A minibinder against a putative 7-deoxyloganetin glucosyltransferase

The surface that the binder covers is a largely hydrophobic patch, formed by a helix and the exposed edge of a β-sheet, with charged residues at its rim. It belongs to a putative 7-deoxyloganetin glucosyltransferase from Pentapetalae, and the sequence used may represent only part of the protein.

Target sequence: MSHFSDKKPHAVLIPYPLQGHITPLITLAKLLHLRGFHITFVNTEYNHKRLLKSRGPKAFDGFTDFTFETIPDGLTPIEGDSDVNQDIYALCESIRKNFLQPFCELLARLNDSATSGLVPPVTCIVSDNSMYFTIQAAEELSIPVVFFSPASACMFLTCFHLPTLFDKGVIPLKDDSYLTNGYLDTKVDCIPGLKCWNILLINNIPISLCGQIS

Starting binder, 64 residues: MSEKKEEIAEILKYLRRLEKVIIEFAKELAKVSDYAFVVEFRRKLKDADGDKFSFHKIVVVFKS

Predicted structure:
Amino acid sequence: MSHFSDKKPHAVLIPYPLQGHITPLITLAKLLHLRGFHITFVNTEYNHKRLLKSRGPKAFDGFTDFTFETIPDGLTPIEGDSDVNQDIYALCESIRKNFLQPFCELLARLNDSATSGLVPPVTCIVSDNSMYFTIQAAEELSIPVVFFSPASACMFLTCFHLPTLFDKGVIPLKDDSYLTNGYLDTKVDCIPGLKCWNILLINNIPISLCGQIS
Amino acid sequence: MSEKKEEIAEILKYLRRLEKVIIEFAKELAKVSDYAFVVEFRRKLKDADGDKFSFHKIVVVFKS
Repeated sequence: MSHFSDKKPHAVLIPYPLQGHITPLITLAKLLHLRGFHITFVNTEYNHKRLLKSRGPKAFDGFTDFTFETIPDGLTPIEGDSDVNQDIYALCESIRKNFLQPFCELLARLNDSATSGLVPPVTCIVSDNSMYFTIQAAEELSIPVVFFSPASACMFLTCFHLPTLFDKGVIPLKDDSYLTNGYLDTKVDCIPGLKCWNILLINNIPISLCGQIS
Repeated sequence: MSEKKEEIAEILKYLRRLEKVIIEFAKELAKVSDYAFVVEFRRKLKDADGDKFSFHKIVVVFKS
């Protein structure tokens, strides 16, 4: 058996570590598994614990070629209860500082397992767009990364059309009075894909994520 | 050299399967959501000679 002659691709999936992003990506992982992919689904330890708690400790028993792995989220738990919701701002900072190394170490362990014949070699990474450290990890392994971001559609469309939004005067806000005068509820109609979006949604897109669209 | 071409061809075969599944899934999600869905394919591969392959494809799935 060789890397490519096995014919079973190995997808490593990693969601943005919030519930609204985790659930759709698990569903995608199940669909890929049905289509003959070996699956490694990567969650944070915190969110994996919550997933098992909500679905039971045996929820994923019996799946062949579908494993869950965890990485630490780099956050200090709130005292006495690991079920407390995470601080989103601290999470974003931890993603920037702490996720690359544990993720690369996980991929290295998967490569070791692949060399030993225990799993197929990793062939691709499927990642949320805001988990951009996966680009570097994919380059180091010479494998493709695919971003799937169902909650980031407005972000991609806005960043792609930034020049138009500036030329039409939709952004930037002229002063702080625009935060409270109802302007943020104005619908954007100059870009067909943004017609159901208002300026509040567009103005809240993180600038760091806008730099990922080319 | 022919082995490297076969390796790249196998990678592209798996990417086409991946792309098909993800786009089909995005279409189903768009039916039940008020958001457009963006699927971004980014491929940066290096061959044995250090040459780089790059591909950047963005698929936007709108609510129908």

The binder's first helix lies across target L28, L31, L32, F37 and F148, while its first strand pairs with the target strand at V145 and F147. Salt bridges join binder E24 to target R35 and binder K44 to target E139. All structures and effects described here come from computation, and none is measured by experiment. Each candidate carries one substitution and is compared with the reference, the leading design up to that point, which is initially the starting binder.

1. The candidate changes K to E at position 20, a site on the binder's first helix with no lasting contact to the target. It performs about as well as the reference in silico and is not kept. E20 only grazes target R35. The charges are complementary, but so marginal an encounter probably adds little when binder E24 already pairs with that arginine.

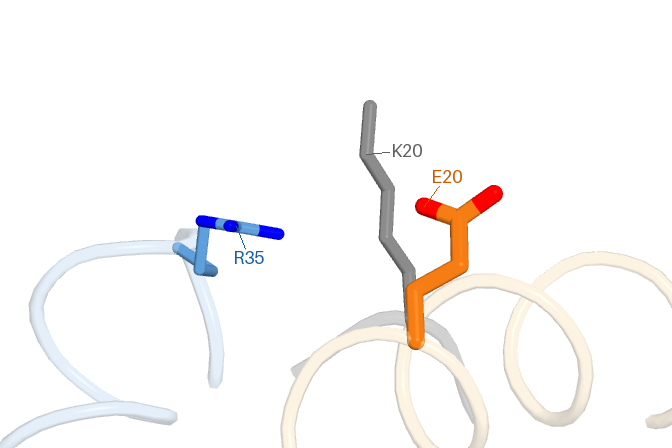
K to E at binder position 20 beside target R35, with the old side chain in gray, the new one in orange and target residues in blue. The close-ups each come from a single predicted structure, whose polar contacts are dashed; the description keeps to bonds found in a majority of the models.

2. In the binder's first strand, V38 rests against target A153 and F156. Substituting V to K at position 38 is computed to be neutral, so the reference stands. K38 keeps the F156 contact, loses A153 and makes a backbone hydrogen bond with target S149. Lysine's long hydrocarbon stem can plausibly stand in for valine against the ring while its charged tip reaches solvent.

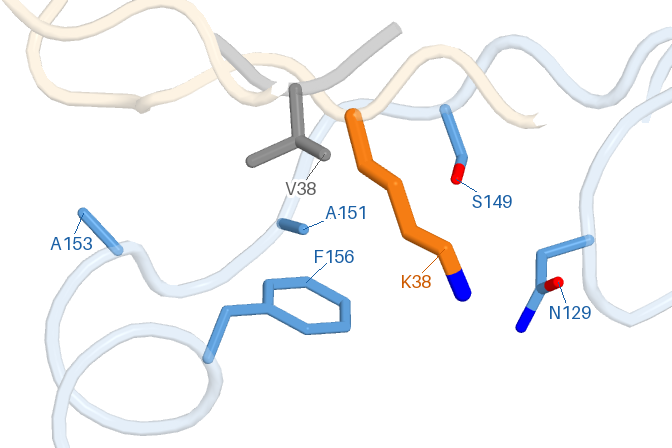
V to K at binder position 38, with target N129, S149, A151, A153 and F156.

3. The substitution is L to T at position 18, where the helical leucine nestles among target L32, F37, C124, V126 and V146. This candidate underperforms in silico and is dropped. It has no reliable modelled placement, so its contacts cannot be read. Threonine is shorter, more polar and less suited to a helix, and would likely leave this hydrophobic pocket underfilled.

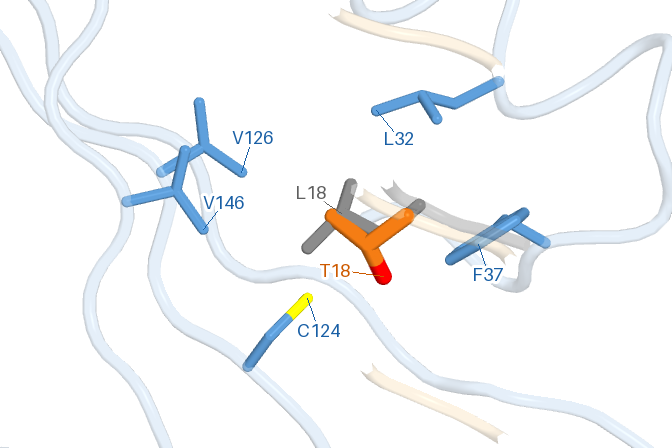
L to T at binder position 18, among target L32, F37, C124, V126 and V146.

4. Binder R42, in the first strand, lies against target I135 and shares a backbone hydrogen bond with V145. Changing R to M at position 42 is computed to be strongly unfavorable, and arginine stays. The model cannot place the variant with confidence. The earlier contacts do not explain so large a loss, since methionine could in principle supply both the backbone bond and the packing.

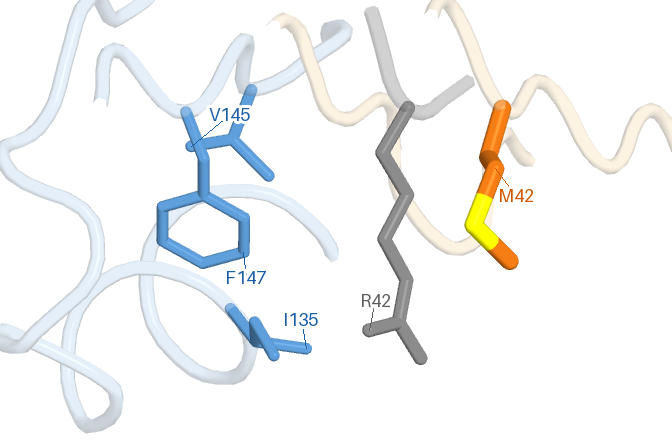
R to M at binder position 42, near target I135, V145 and F147.

5. Next comes V to F at position 38, replacing the strand valine that touches target A153 and F156. The computed result is essentially unchanged, and valine is retained. F38 meets target F156 and I213 and forms the backbone bond to S149, while binder I22 picks up target V146 and binder Y35 picks up S152. The site seems to have room for a ring, but the added contacts bring no clear predicted benefit.

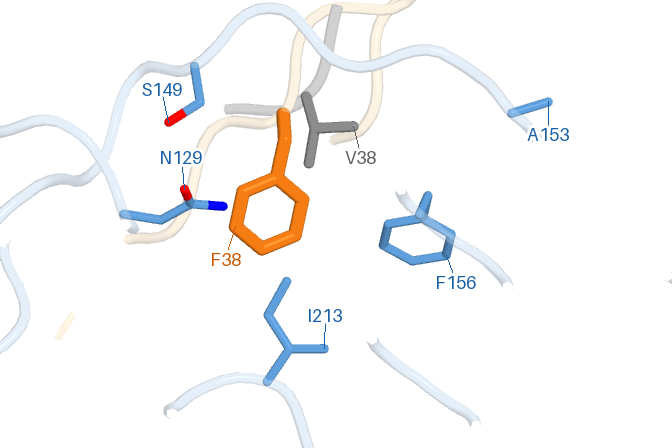
V to F at binder position 38, with target N129, S149, A153, F156 and I213.

6. On the binder helix, V21 fits against target L31, L32 and R35. With V to Y at position 21, the candidate underperforms the reference in silico and is set aside. Its binding geometry is uncertain. The two helices approach closely here, and a tyrosine ring is probably too bulky for a space that suits valine.

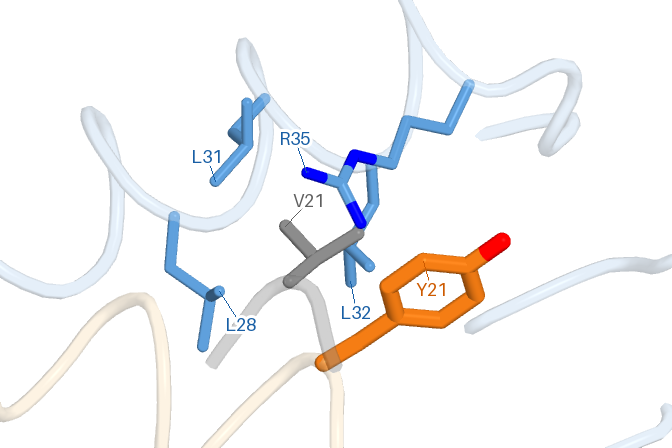
V to Y at binder position 21, facing target L28, L31, L32 and R35.

7. This candidate substitutes V to D at position 39, a binder strand residue that leans on target F148. The effect is computed to be highly unfavorable, and the reference is unchanged. No dependable complex emerges. Aspartate would presumably bury a charge against an aromatic ring, and it is also a much poorer strand former than valine.

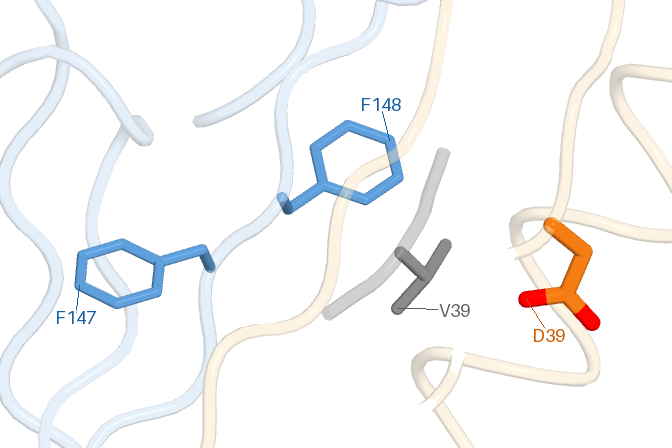
V to D at binder position 39, overlaid on the reference pose, with target F147 and F148.

8. Binder V60 sits in the second strand and makes no consistent contact with the target. Changing V to I at position 60 makes no appreciable difference in silico, and is not carried forward. The extra carbon lets I60 reach target F156, but this small peripheral contact apparently counts for little.

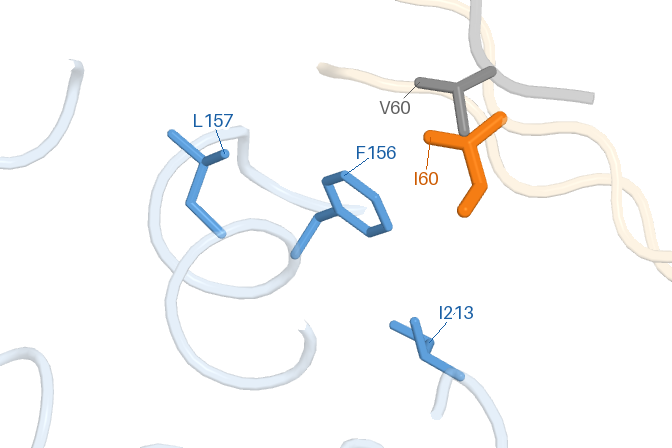
V to I at binder position 60, near target F156, L157 and I213.

9. Farther along the binder's first helix, L29 touches target F148. The substitution L to F at position 29 is computed to be unfavorable, so leucine remains. The variant's position on the target is poorly defined. Although two aromatic rings can pack well together, the wider, more rigid side chain may not fit the space beside F148.

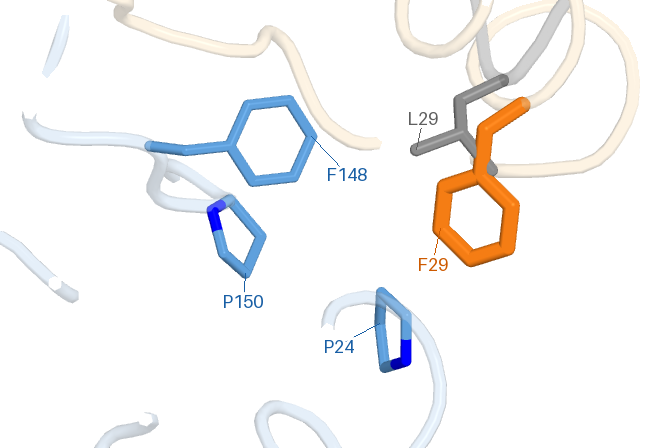
L to F at binder position 29, with target P24, F148 and P150.

10. The candidate carries A to K at position 36, at the start of the binder's first strand, where alanine just brushes target P150 and A153. It underperforms in silico and is discarded. There is no trustworthy model of its contacts. One possibility is that the backbone runs too near the target here to accommodate a long, charged side chain.

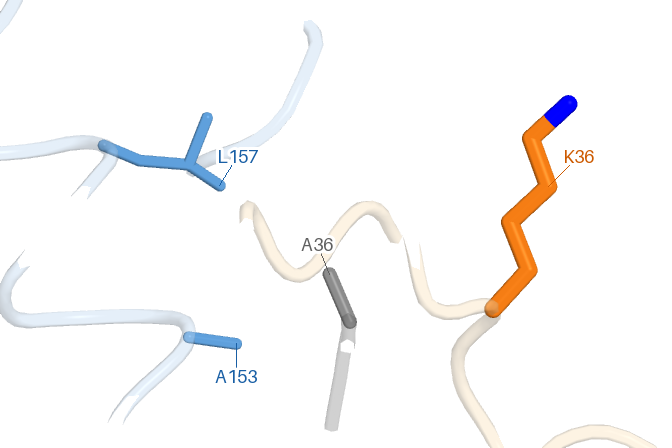
A to K at binder position 36, overlaid on the reference pose, with target A153 and L157.

11. Binder I22 projects from the helix onto target L28 and F148. Substituting I to R at position 22 is computed to be very unfavorable, and the reference holds. The variant finds no convincing placement. Arginine would likely put a large charged group in the middle of the hydrophobic patch, with no acidic partner to offset the loss of water.

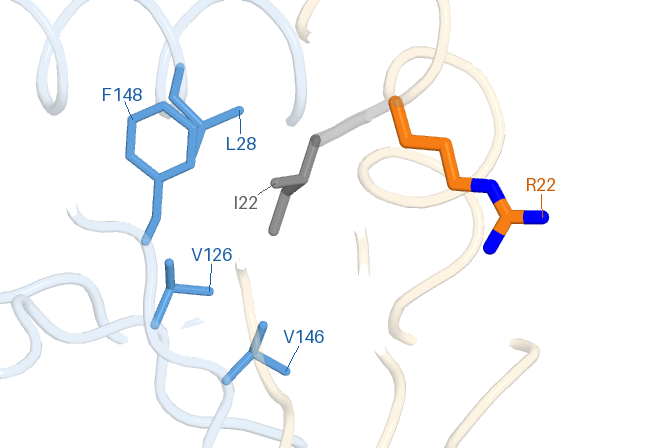
I to R at binder position 22, overlaid on the reference pose, with target L28, V126, V146 and F148.

12. Here the change is E to L at position 40, a binder strand residue that both lies against target F147 and hydrogen-bonds to its backbone. The candidate comes out level with the reference in silico and is not adopted. L40 preserves both interactions. Elsewhere, binder I22 gains target V126, while binder L29 loses its packing on F148 and K44 its packing on E139. The role of position 40 seems to rest on its backbone and nonpolar stem more than on its charge.

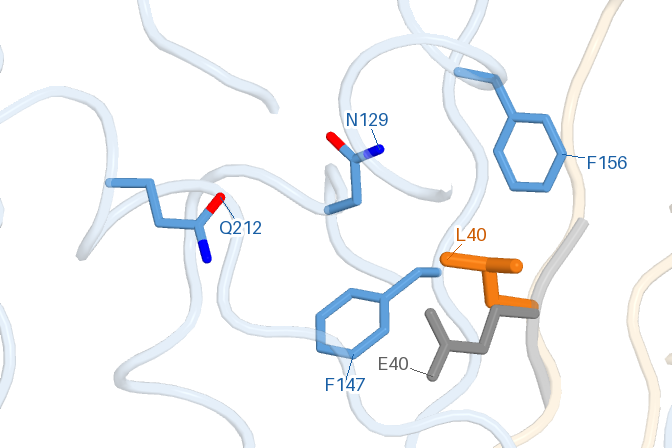
E to L at binder position 40, with target N129, F147, F156 and Q212.

13. Binder Y14, on the first helix, contacts target K7, P9 and T123 and hydrogen-bonds to the K7 backbone. The candidate with Y to R at position 14 underperforms in silico, so tyrosine is kept. Its docking is too uncertain to interpret. Arginine probably cannot reproduce the ring's broad packing against P9, and it would bring positive charge close to target K7 and K8.

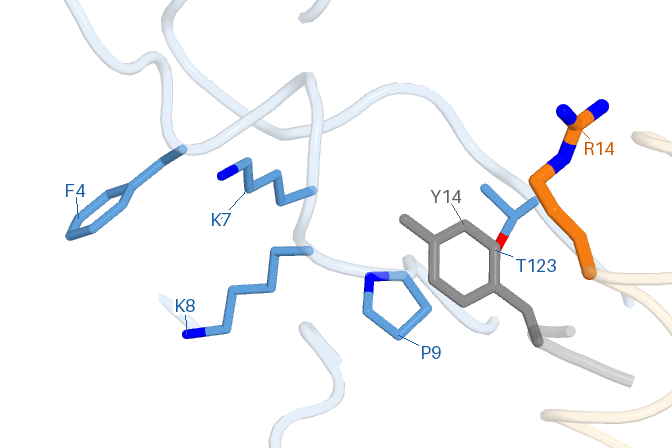
Y to R at binder position 14, with target F4, K7, K8, P9 and T123.

14. In the binder's first strand, R43 touches only target P144. With R to Y at position 43, the candidate outperforms the reference by a wide margin in silico and becomes the new reference. Y43 spreads across target S142, I143 and P144 and hydrogen-bonds to the S142 backbone. The binder also shifts. Its Y14 exchanges the bond to target K7 for bonds to the backbone and side chain of T123, and gains C124. Binder R17 loses target F37, and binder L18 loses L32. The ring likely anchors this end of the strand on the target loop, though the reseated helix may account for part of the gain.

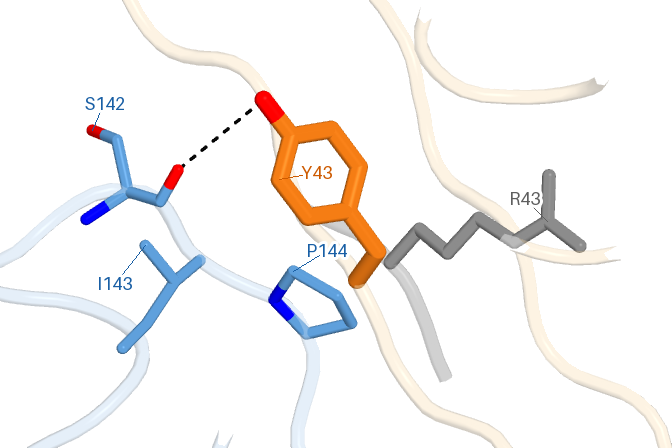
R to Y at binder position 43, against target S142, I143 and P144.

15. In the Y43 reference, binder V38 makes a backbone hydrogen bond with target S149. The substitution V to E at position 38 is computed to be strongly unfavorable and is not retained. No reliable arrangement is predicted. Lysine and phenylalanine are tolerated here in the starting design, so neither size nor charge in general is a sufficient explanation. A carboxylate may be especially costly near target F156, or the shifted pose may leave this site less forgiving.

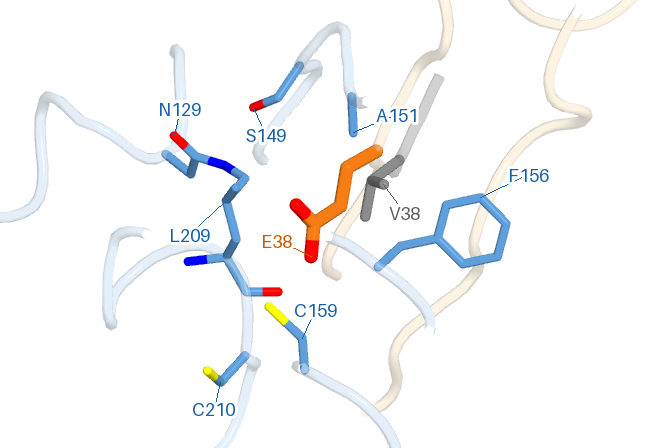
V to E at binder position 38, overlaid on the reference pose, with target N129, S149, A151, F156, C159, L209 and C210.

16. The change A to K at position 36 is now made in the Y43 reference, where binder A36 forms a backbone hydrogen bond with target A151. The candidate underperforms badly in silico, and alanine stays. Again the complex cannot be modelled with confidence. The penalty is larger than in the starting design, perhaps because lysine now crowds a position that takes part in the backbone pairing.

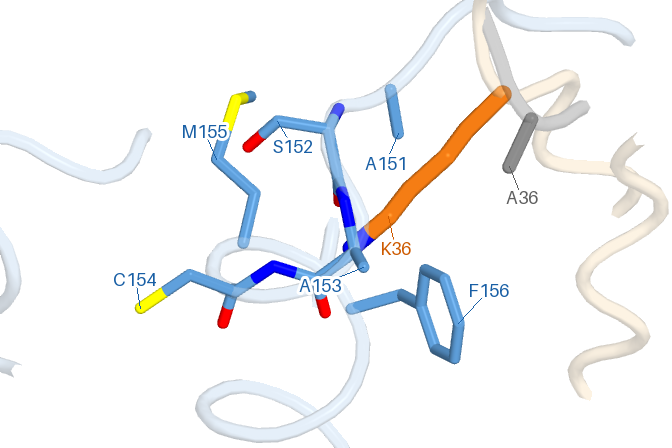
A to K at binder position 36, overlaid on the reference pose, with target A151, S152, A153, C154, M155 and F156.

17. On the binder helix, F25 covers target T27, L28, L31 and F148. Changing F to K at position 25 is computed to be favorable, and this candidate, which also carries Y43, becomes the reference. K25 keeps T27, L28 and L31 but gives up F148. Binder E24 gains target L31 and binder L29 gains P24, while Y43 no longer packs against S142. The contacts do not fully explain the improvement. Possibly the slimmer lysine stem lets the helix settle more closely, with the amino group left in solvent.

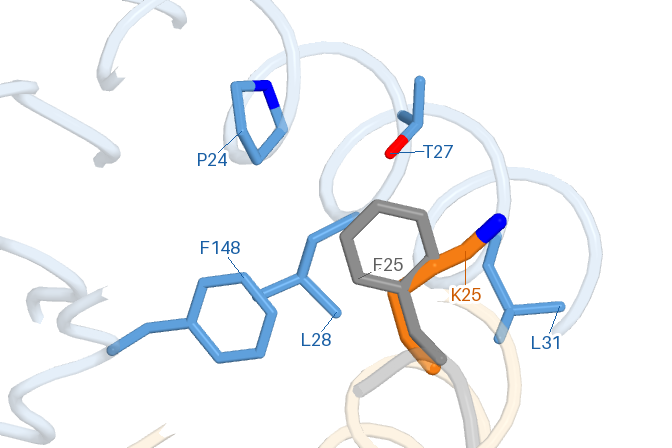
F to K at binder position 25, with target P24, T27, L28, L31 and F148.

The best design overall carries two substitutions, R to Y at position 43 and F to K at position 25. It far outperforms the starting binder in silico, and its interface is predicted with confidence.

Final binder: MSEKKEEIAEILKYLRRLEKVIIEKAKELAKVSDYAFVVEFRYKLKDADGDKFSFHKIVVVFKS

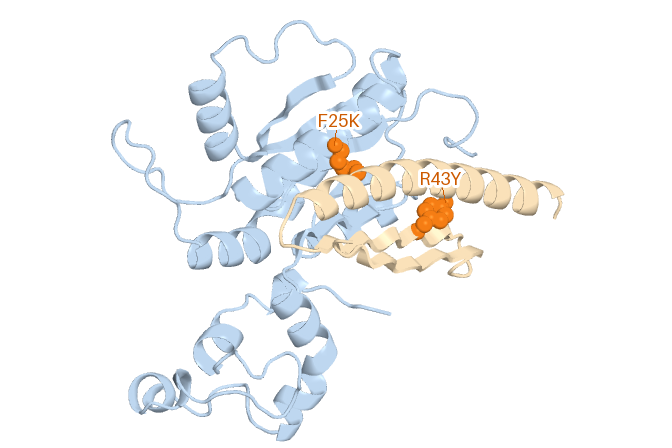
The whole final complex, with the target in pale blue, the binder in pale orange and the side chains that differ from the start as orange spheres.

For this target, the predictions favor a binder that lays a helix over the hydrophobic patch and extends the sheet, with binder positions 36, 38, 40 and 42 bonding to the backbones of target A151, S149, F147 and V145. The helix is best served by tyrosine at 14, near target P9 and T123, and by well-fitted aliphatic residues: leucine at 18, valine at 21, isoleucine at 22 and leucine at 29. At position 25, lysine is preferred to phenylalanine. Along the strand, the models favor alanine at 36, valine at 39 against target F148, arginine at 42, and tyrosine at 43 over target I143 and P144. The salt bridges from binder E24 and K44 persist in the final model, though their contribution is not tested.

Binder positions 20, 40 and 60 accept the substitutions tried without predicted gain, as does 38 for lysine or phenylalanine in the starting design. The predictions argue against charge at 22 and 39, an acid at 38, a small polar residue at 18, aromatic bulk at 21 and 29, lysine at 36, arginine at 14 and methionine at 42.